Shaping an antibody against a Fusarium RanBP2-type domain

A surface that mixes acidic and basic side chains with exposed backbone is hard to bind: each polar group that gives up water needs a new partner, and a charge that suits one patch may repel the next. This loop-rich site on a RanBP2-type domain-containing protein from Fusarium poses that problem to an antibody Fv.

Target: MATTTTVVRKDHKKWKCNKNISGRLCGTVTSMSNIYCDKCDNRRQTDDEALASDESSIGRMYHLDTSLTEHWEYTSPEPL

Starting antibody: VH: EVQLQQSGVELVRAGSSVKMSCKASGYTITNYLMNWVKQRPGQGLEWIGYNPRRGREPTYNEKFKGKTTLTVDKSSNTAYMQLRSLTSEDSAVYFCARQDREEDKGGMDYWGQGTTLTVSS VL: DIQMTQIPSSLSASLGDRVSISCRASQDIKYLLNWYQQKPDGTIKLLIYFASNLQSGVPSRFSGSGSGTDYSLTISNLEQEDIATYFCQQDWDKPYTFGGGTKLEIK

Every structure and binding outcome here comes from computation, not measurement. Antibody residues are marked heavy or light and numbered sequentially along each chain. Each step starts from the running best, and its substitutions are discarded unless stated otherwise.

1. Is binding tighter, looser or the same with leucine in place of heavy Pro52, tyrosine in place of heavy Arg54 and phenylalanine in place of heavy Arg101? Prediction: Much looser. Only Arg101 has steady contacts beforehand, lying against target Tyr36 and Asp41 and hydrogen-bonding to the Asp41 backbone. Phenylalanine cannot donate that bond, which may matter, but the variant has no reliable pose to inspect.

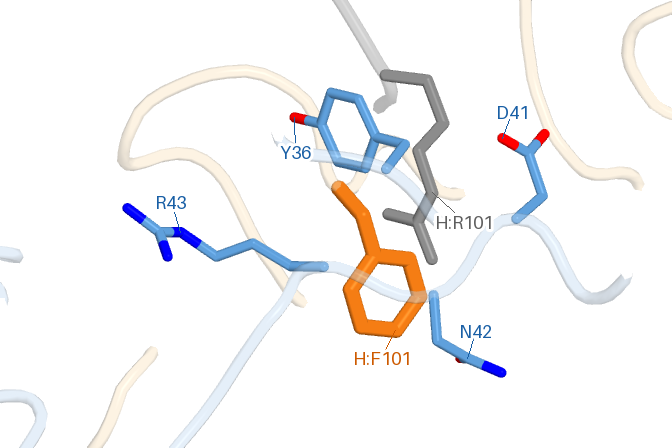
Phenylalanine (orange) in place of heavy Arg101 (gray), with target Tyr36, Asp41, Asn42 and Arg43 (blue). Only one of the repeated predictions is pictured each time, with dashes for its possible hydrogen bonds; the text counts only contacts that most of the models share.

2. Does a variant with tyrosine in place of light Lys94 and leucine in place of light Tyr96 bind better or worse? Prediction: Far better, and it becomes the running best. Lys94 holds a positive charge near target Lys19. Tyrosine instead packs against Lys19 and Ile21, keeping the backbone hydrogen bonds to target Asn20 and Ser22, while Leu96 gives up a marginal contact with target Asn42. Relief of repulsion is a likely reason, though neither substitution is tested alone.

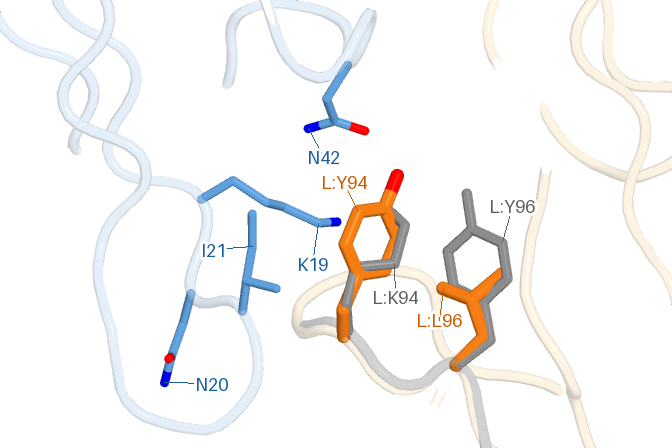
Tyrosine in place of light Lys94 and leucine in place of light Tyr96, with target Lys19, Ile21 and Asn42.

3. Is it an upgrade to put glycine in place of light Tyr31, glutamate in place of light Leu32 and lysine in place of light Tyr94? Prediction: No, a large downgrade, with no dependable pose. Tyr31 rests on target His63 and Thr66, and Leu32 grazes target Gln45. Losing that ring and restoring a positive charge near target Lys19 could both contribute.

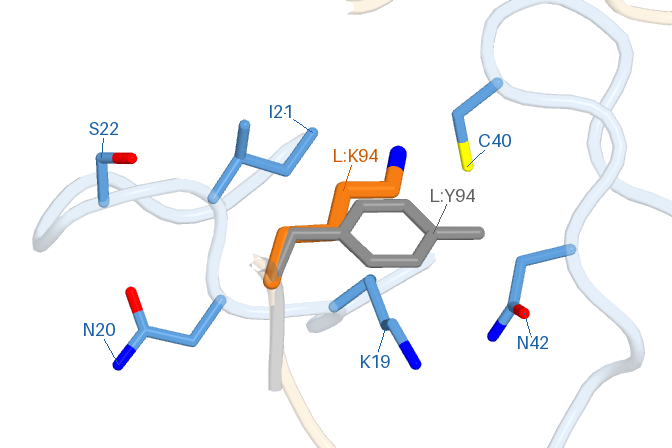
Lysine in place of light Tyr94, with target Lys19, Asn20, Ile21 and Ser22.

4. What is the expected effect of tyrosine in place of heavy Leu33? Prediction: Greatly diminished binding. Leucine sits against target Asp41, and with tyrosine the antibody cannot be placed confidently. The larger ring probably does not fit.

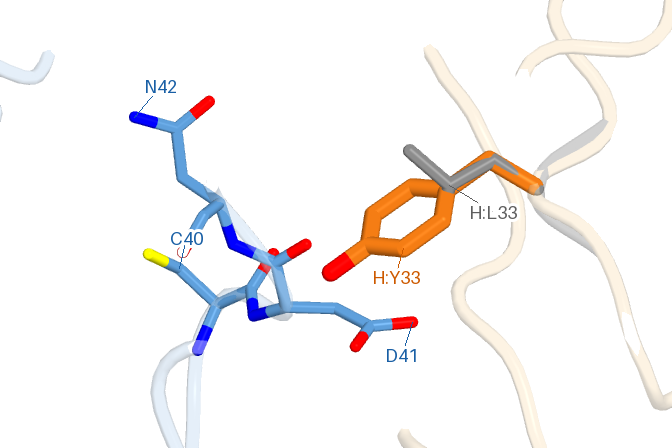
Tyrosine in place of heavy Leu33, with target Cys40, Asp41 and Asn42.

5. What happens to binding with tyrosine in place of heavy Asp104? Prediction: It gets much weaker. Aspartate touches target Ile35 and forms a salt bridge with target Arg43. A neutral ring cannot replace that charge pair, which may be why no trustworthy pose emerges.

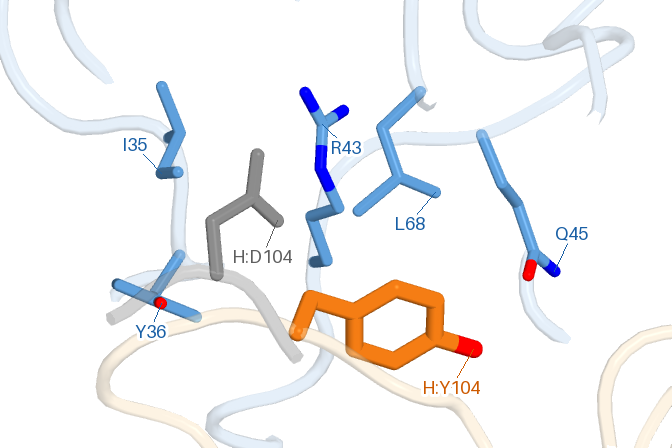
Tyrosine in place of heavy Asp104, with target Ile35, Tyr36 and Arg43.

6. Would isoleucine in place of heavy Arg56 and phenylalanine in place of light Asp91 keep, gain or lose binding? Prediction: Likely to lose a great deal. Isoleucine touches target Lys39 and Asp41 but lacks arginine's salt bridge to Asp41 and hydrogen bond to the target Asp38 backbone. Phenylalanine keeps a backbone bond to target Lys19 but loses the salt bridge there. Nonpolar groups seem a poor exchange for these charge pairs.

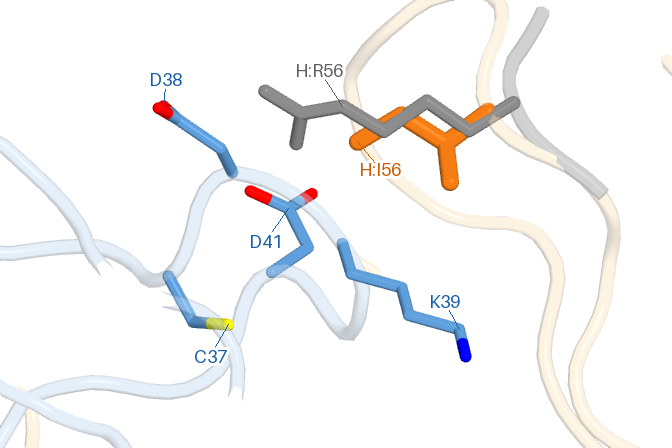
Isoleucine in place of heavy Arg56, with target Asp38, Lys39 and Asp41.

7. What is the verdict on valine in place of heavy Glu102 and tryptophan in place of light Asp93: tighter, looser or the same? Prediction: About the same, so the running best stands. Heavy residues 101 to 103 gain backbone hydrogen bonds to target Tyr36. Tryptophan still touches target Asn20 but loses the hydrogen bond, and heavy Arg101 and Asp104 shed some contacts. Gains and losses may cancel.

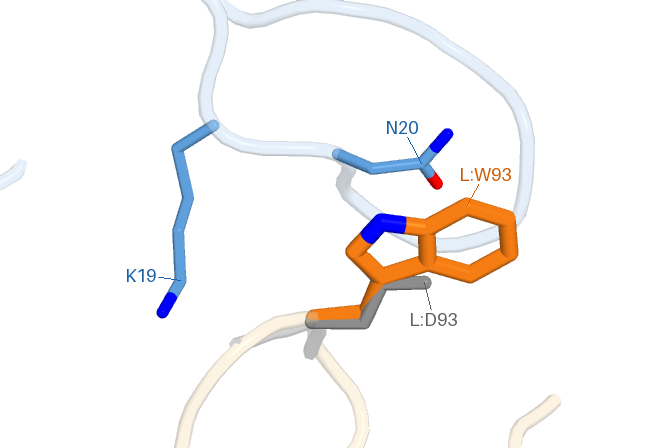
Tryptophan in place of light Asp93, with target Lys19 and Asn20.

8. Is binding better or worse with histidine in place of heavy Pro52, lysine in place of heavy Arg101 and leucine in place of light Phe50? Prediction: Far worse, with no convincing pose. Pro52 only brushes target Asp41, but Phe50 covers target Leu64, Asp65, Thr66 and Leu68. Leucine offers less surface, and lysine lacks the flat guanidinium of Arg101, which meets target Tyr36 and Asp41. Any of the three could be responsible.

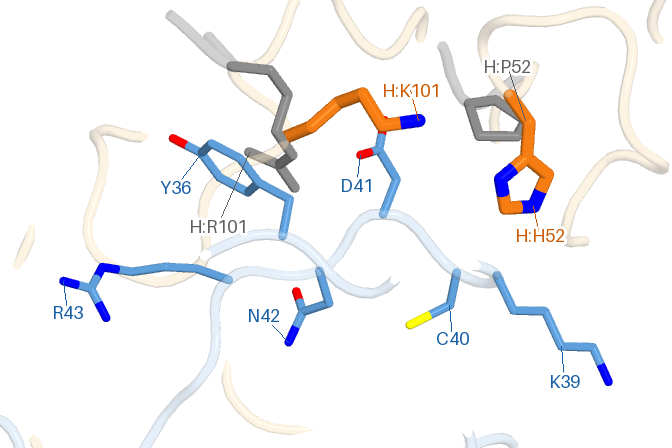
Lysine in place of heavy Arg101 and histidine in place of heavy Pro52, with target Tyr36 and Asp41.

9. Is aspartate in place of heavy Glu102 an upgrade? Prediction: No, a large downgrade. Both acids merely skim target Tyr36. Heavy Asp104 loses contact with target Ile35, while heavy Arg101 gains contacts with target Tyr36 and Asn42. These small changes do not explain the drop.

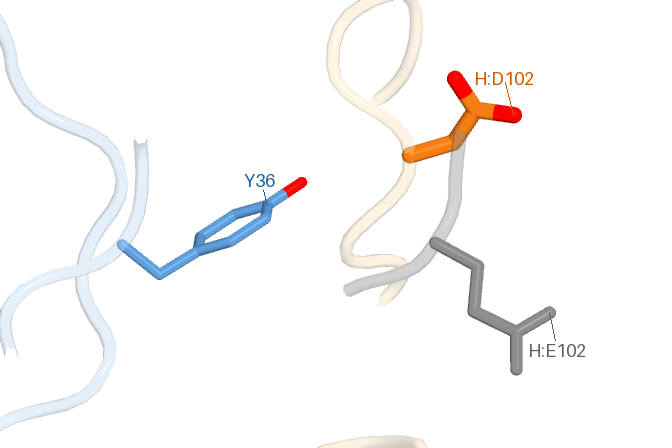
Aspartate in place of heavy Glu102, with target Tyr36.

10. What effect should glutamine in place of heavy Arg53 have? Prediction: It should sharply diminish binding. Arginine lies against target Tyr36 and forms a salt bridge with target Asp41. The variant has no reliable pose, plausibly because glutamine is shorter and uncharged.

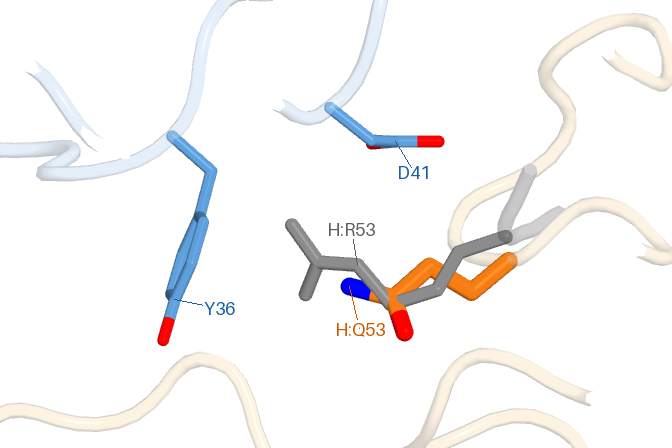
Glutamine in place of heavy Arg53, with target Tyr36 and Asp41.

11. What happens if we go with glutamine in place of light Leu32? Prediction: Binding gets much weaker. A faint contact with target Gln45 becomes a hydrogen bond, and heavy Arg101 gains a backbone bond to target Tyr36. The contacts leave the loss unexplained, a reminder that added hydrogen bonds need not help.

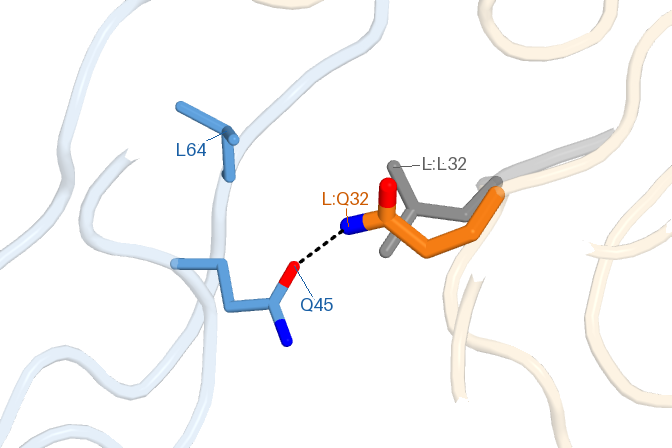
Glutamine in place of light Leu32, with target Gln45 and Leu64.

12. Is asparagine in place of light Asp93 expected to keep, gain or lose binding? Prediction: Likely to gain, and it joins the running best. Asparagine stays against target Asn20 without aspartate's hydrogen bond, and heavy Asp104 loses packing against target Arg43. No new contact explains the gain; perhaps a small neutral amide is cheaper to draw out of water than a carboxylate.

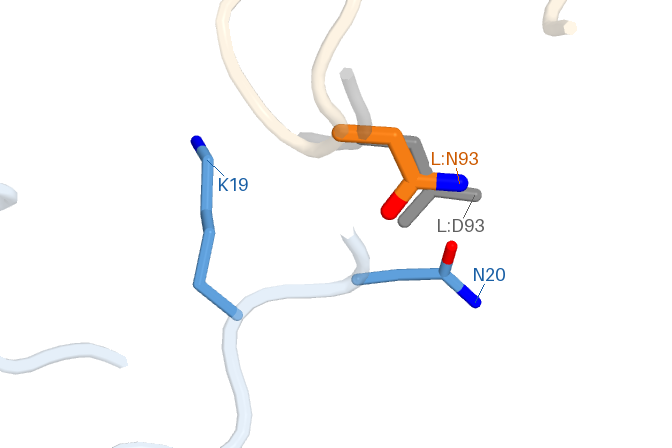
Asparagine in place of light Asp93, with target Lys19 and Asn20.

13. Tighter, looser or the same with aspartate in place of light Asn93 and arginine in place of light Tyr94? Prediction: Much looser. Aspartate regains its hydrogen bond to target Asn20 but undoes step 12. Arginine bonds to target Asn42 yet brings positive charge beside target Lys19, whose salt bridge with light Asp91 disappears. Repulsion probably adds to the loss.

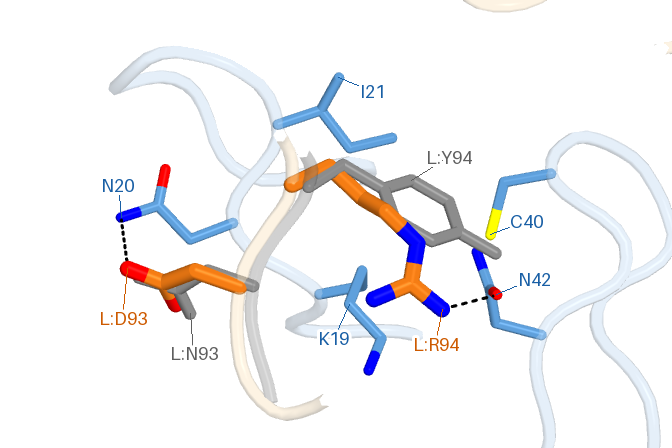
Arginine in place of light Tyr94 and aspartate in place of light Asn93, with target Lys19, Asn20 and Asn42.

14. Would a variant with isoleucine in place of both heavy Gln99 and light Tyr31, plus lysine in place of light Tyr94, bind better or worse? Prediction: Far worse. The pose shifts, and Lys94 bonds to the target Cys40 backbone instead of Asn20 and Ser22, while light Asp91 loses its hold on target Lys19. Ile31 trades target His63 for Leu64, and heavy position 99 has no steady contact either way. Disruption around Lys19 is a plausible cause.

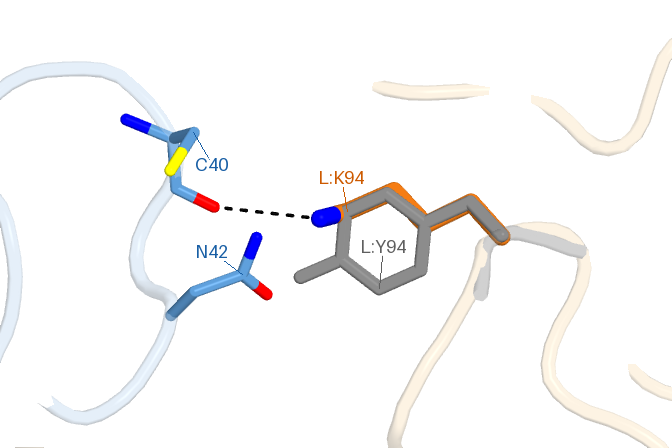
Lysine in place of light Tyr94, with target Cys40 and Asn42.

15. Is it an upgrade to put histidine in place of heavy Tyr32, valine in place of heavy Leu33 and lysine in place of light Leu32? Prediction: Yes, an upgrade, and all three enter the running best. Valine keeps contact with target Asp41, which gains packing from heavy Pro52 and a backbone bond from heavy Arg53, perhaps because valine leaves more room. Heavy position 32 stays out of steady contact. Lysine hydrogen-bonds to target Gln45 despite lying near target Lys19, but glutamine makes such a bond in step 11 and fares badly, so the credit cannot be assigned.

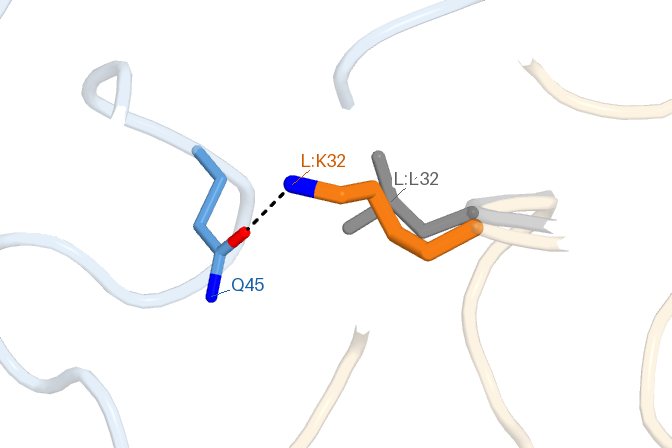
Lysine in place of light Leu32, with target Gln45.

16. What is the expected effect of glycine in place of heavy Arg54 and phenylalanine in place of heavy Arg101? Prediction: Greatly diminished binding, with no dependable pose. As in step 1, losing Arg101's hydrogen bond to the target Asp41 backbone is a suspect. Both steps also remove Arg54, however, whose charge could matter without steady contact.

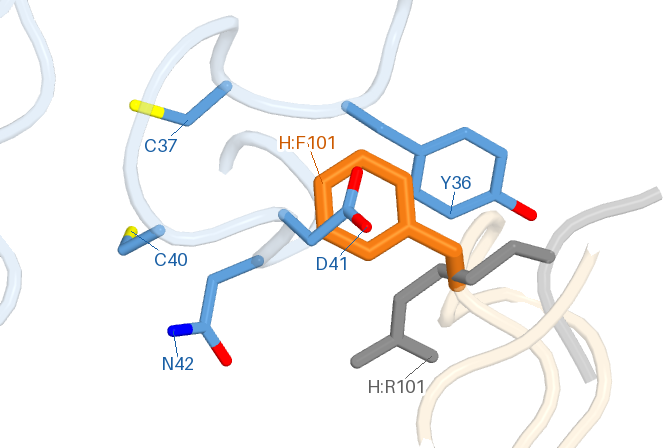
Phenylalanine in place of heavy Arg101, with target Tyr36, Asp41 and Asn42.

17. What happens with lysine in place of heavy Arg53 and asparagine in place of light Tyr31? Prediction: Binding gets much weaker, and the pose is uncertain. Lysine keeps the charge but may not match arginine's fit against target Tyr36 and Asp41. Asparagine removes the ring from target His63 and Thr66, and the two effects cannot be separated.

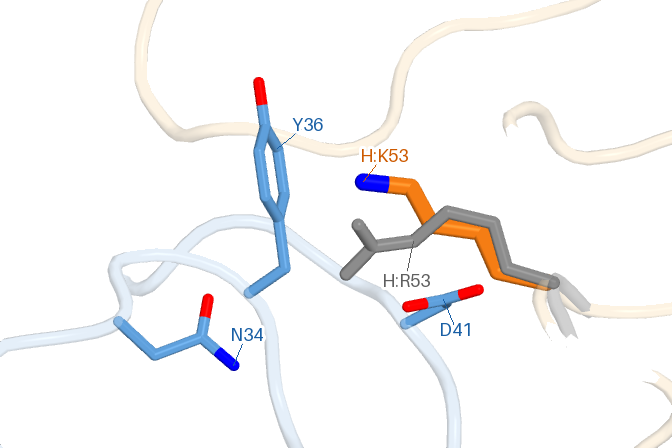
Lysine in place of heavy Arg53, with target Asn34, Tyr36 and Asp41.

The overall best design combines steps 2, 12 and 15, carrying heavy His32 and Val33 with light Lys32, Asn93, Tyr94 and Leu96. Its interface is confidently modelled, and it is predicted to bind far better than the start.

Final antibody: VH: EVQLQQSGVELVRAGSSVKMSCKASGYTITNHVMNWVKQRPGQGLEWIGYNPRRGREPTYNEKFKGKTTLTVDKSSNTAYMQLRSLTSEDSAVYFCARQDREEDKGGMDYWGQGTTLTVSS VL: DIQMTQIPSSLSASLGDRVSISCRASQDIKYKLNWYQQKPDGTIKLLIYFASNLQSGVPSRFSGSGSGTDYSLTISNLEQEDIATYFCQQDWNYPLTFGGGTKLEIK

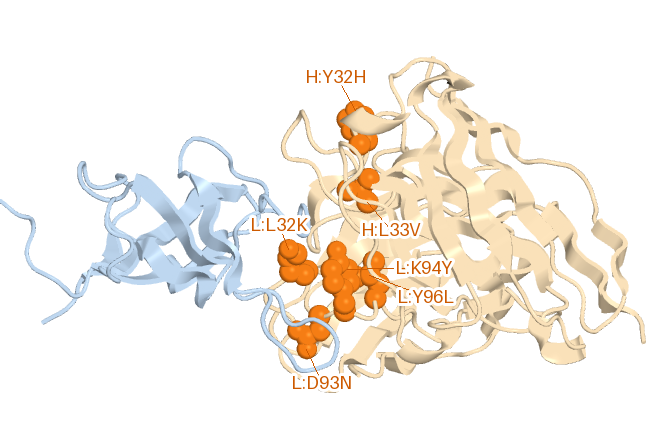
The final complex, with the target pale blue, the antibody pale orange and side chains that differ from the start as orange spheres.

On the heavy chain, the predictions favor arginines around target Asp41: Arg53 and Arg56 pair with its charge, and Arg101 bonds to its backbone. They also favor a modest aliphatic side chain at heavy 33 and an acid at heavy 104 facing target Arg43. Single substitutions support the choices at heavy 33, 53 and 104, while those at 56 and 101 rest on combined changes.

On the light chain, they favor Asp91 paired with target Lys19, a small neutral amide at 93, and tyrosine at 94 against target Lys19 and Ile21. The rings of light Tyr31 and Phe50 cover the target stretch from His63 to Leu68 and appear worth keeping. The predictions argue against positive charge at light 94, a bulky ring at heavy 33 and trading salt bridges for neutral side chains. Even mild substitutions at the rim, such as aspartate at heavy 102 or glutamine at light 32, can carry a large predicted cost.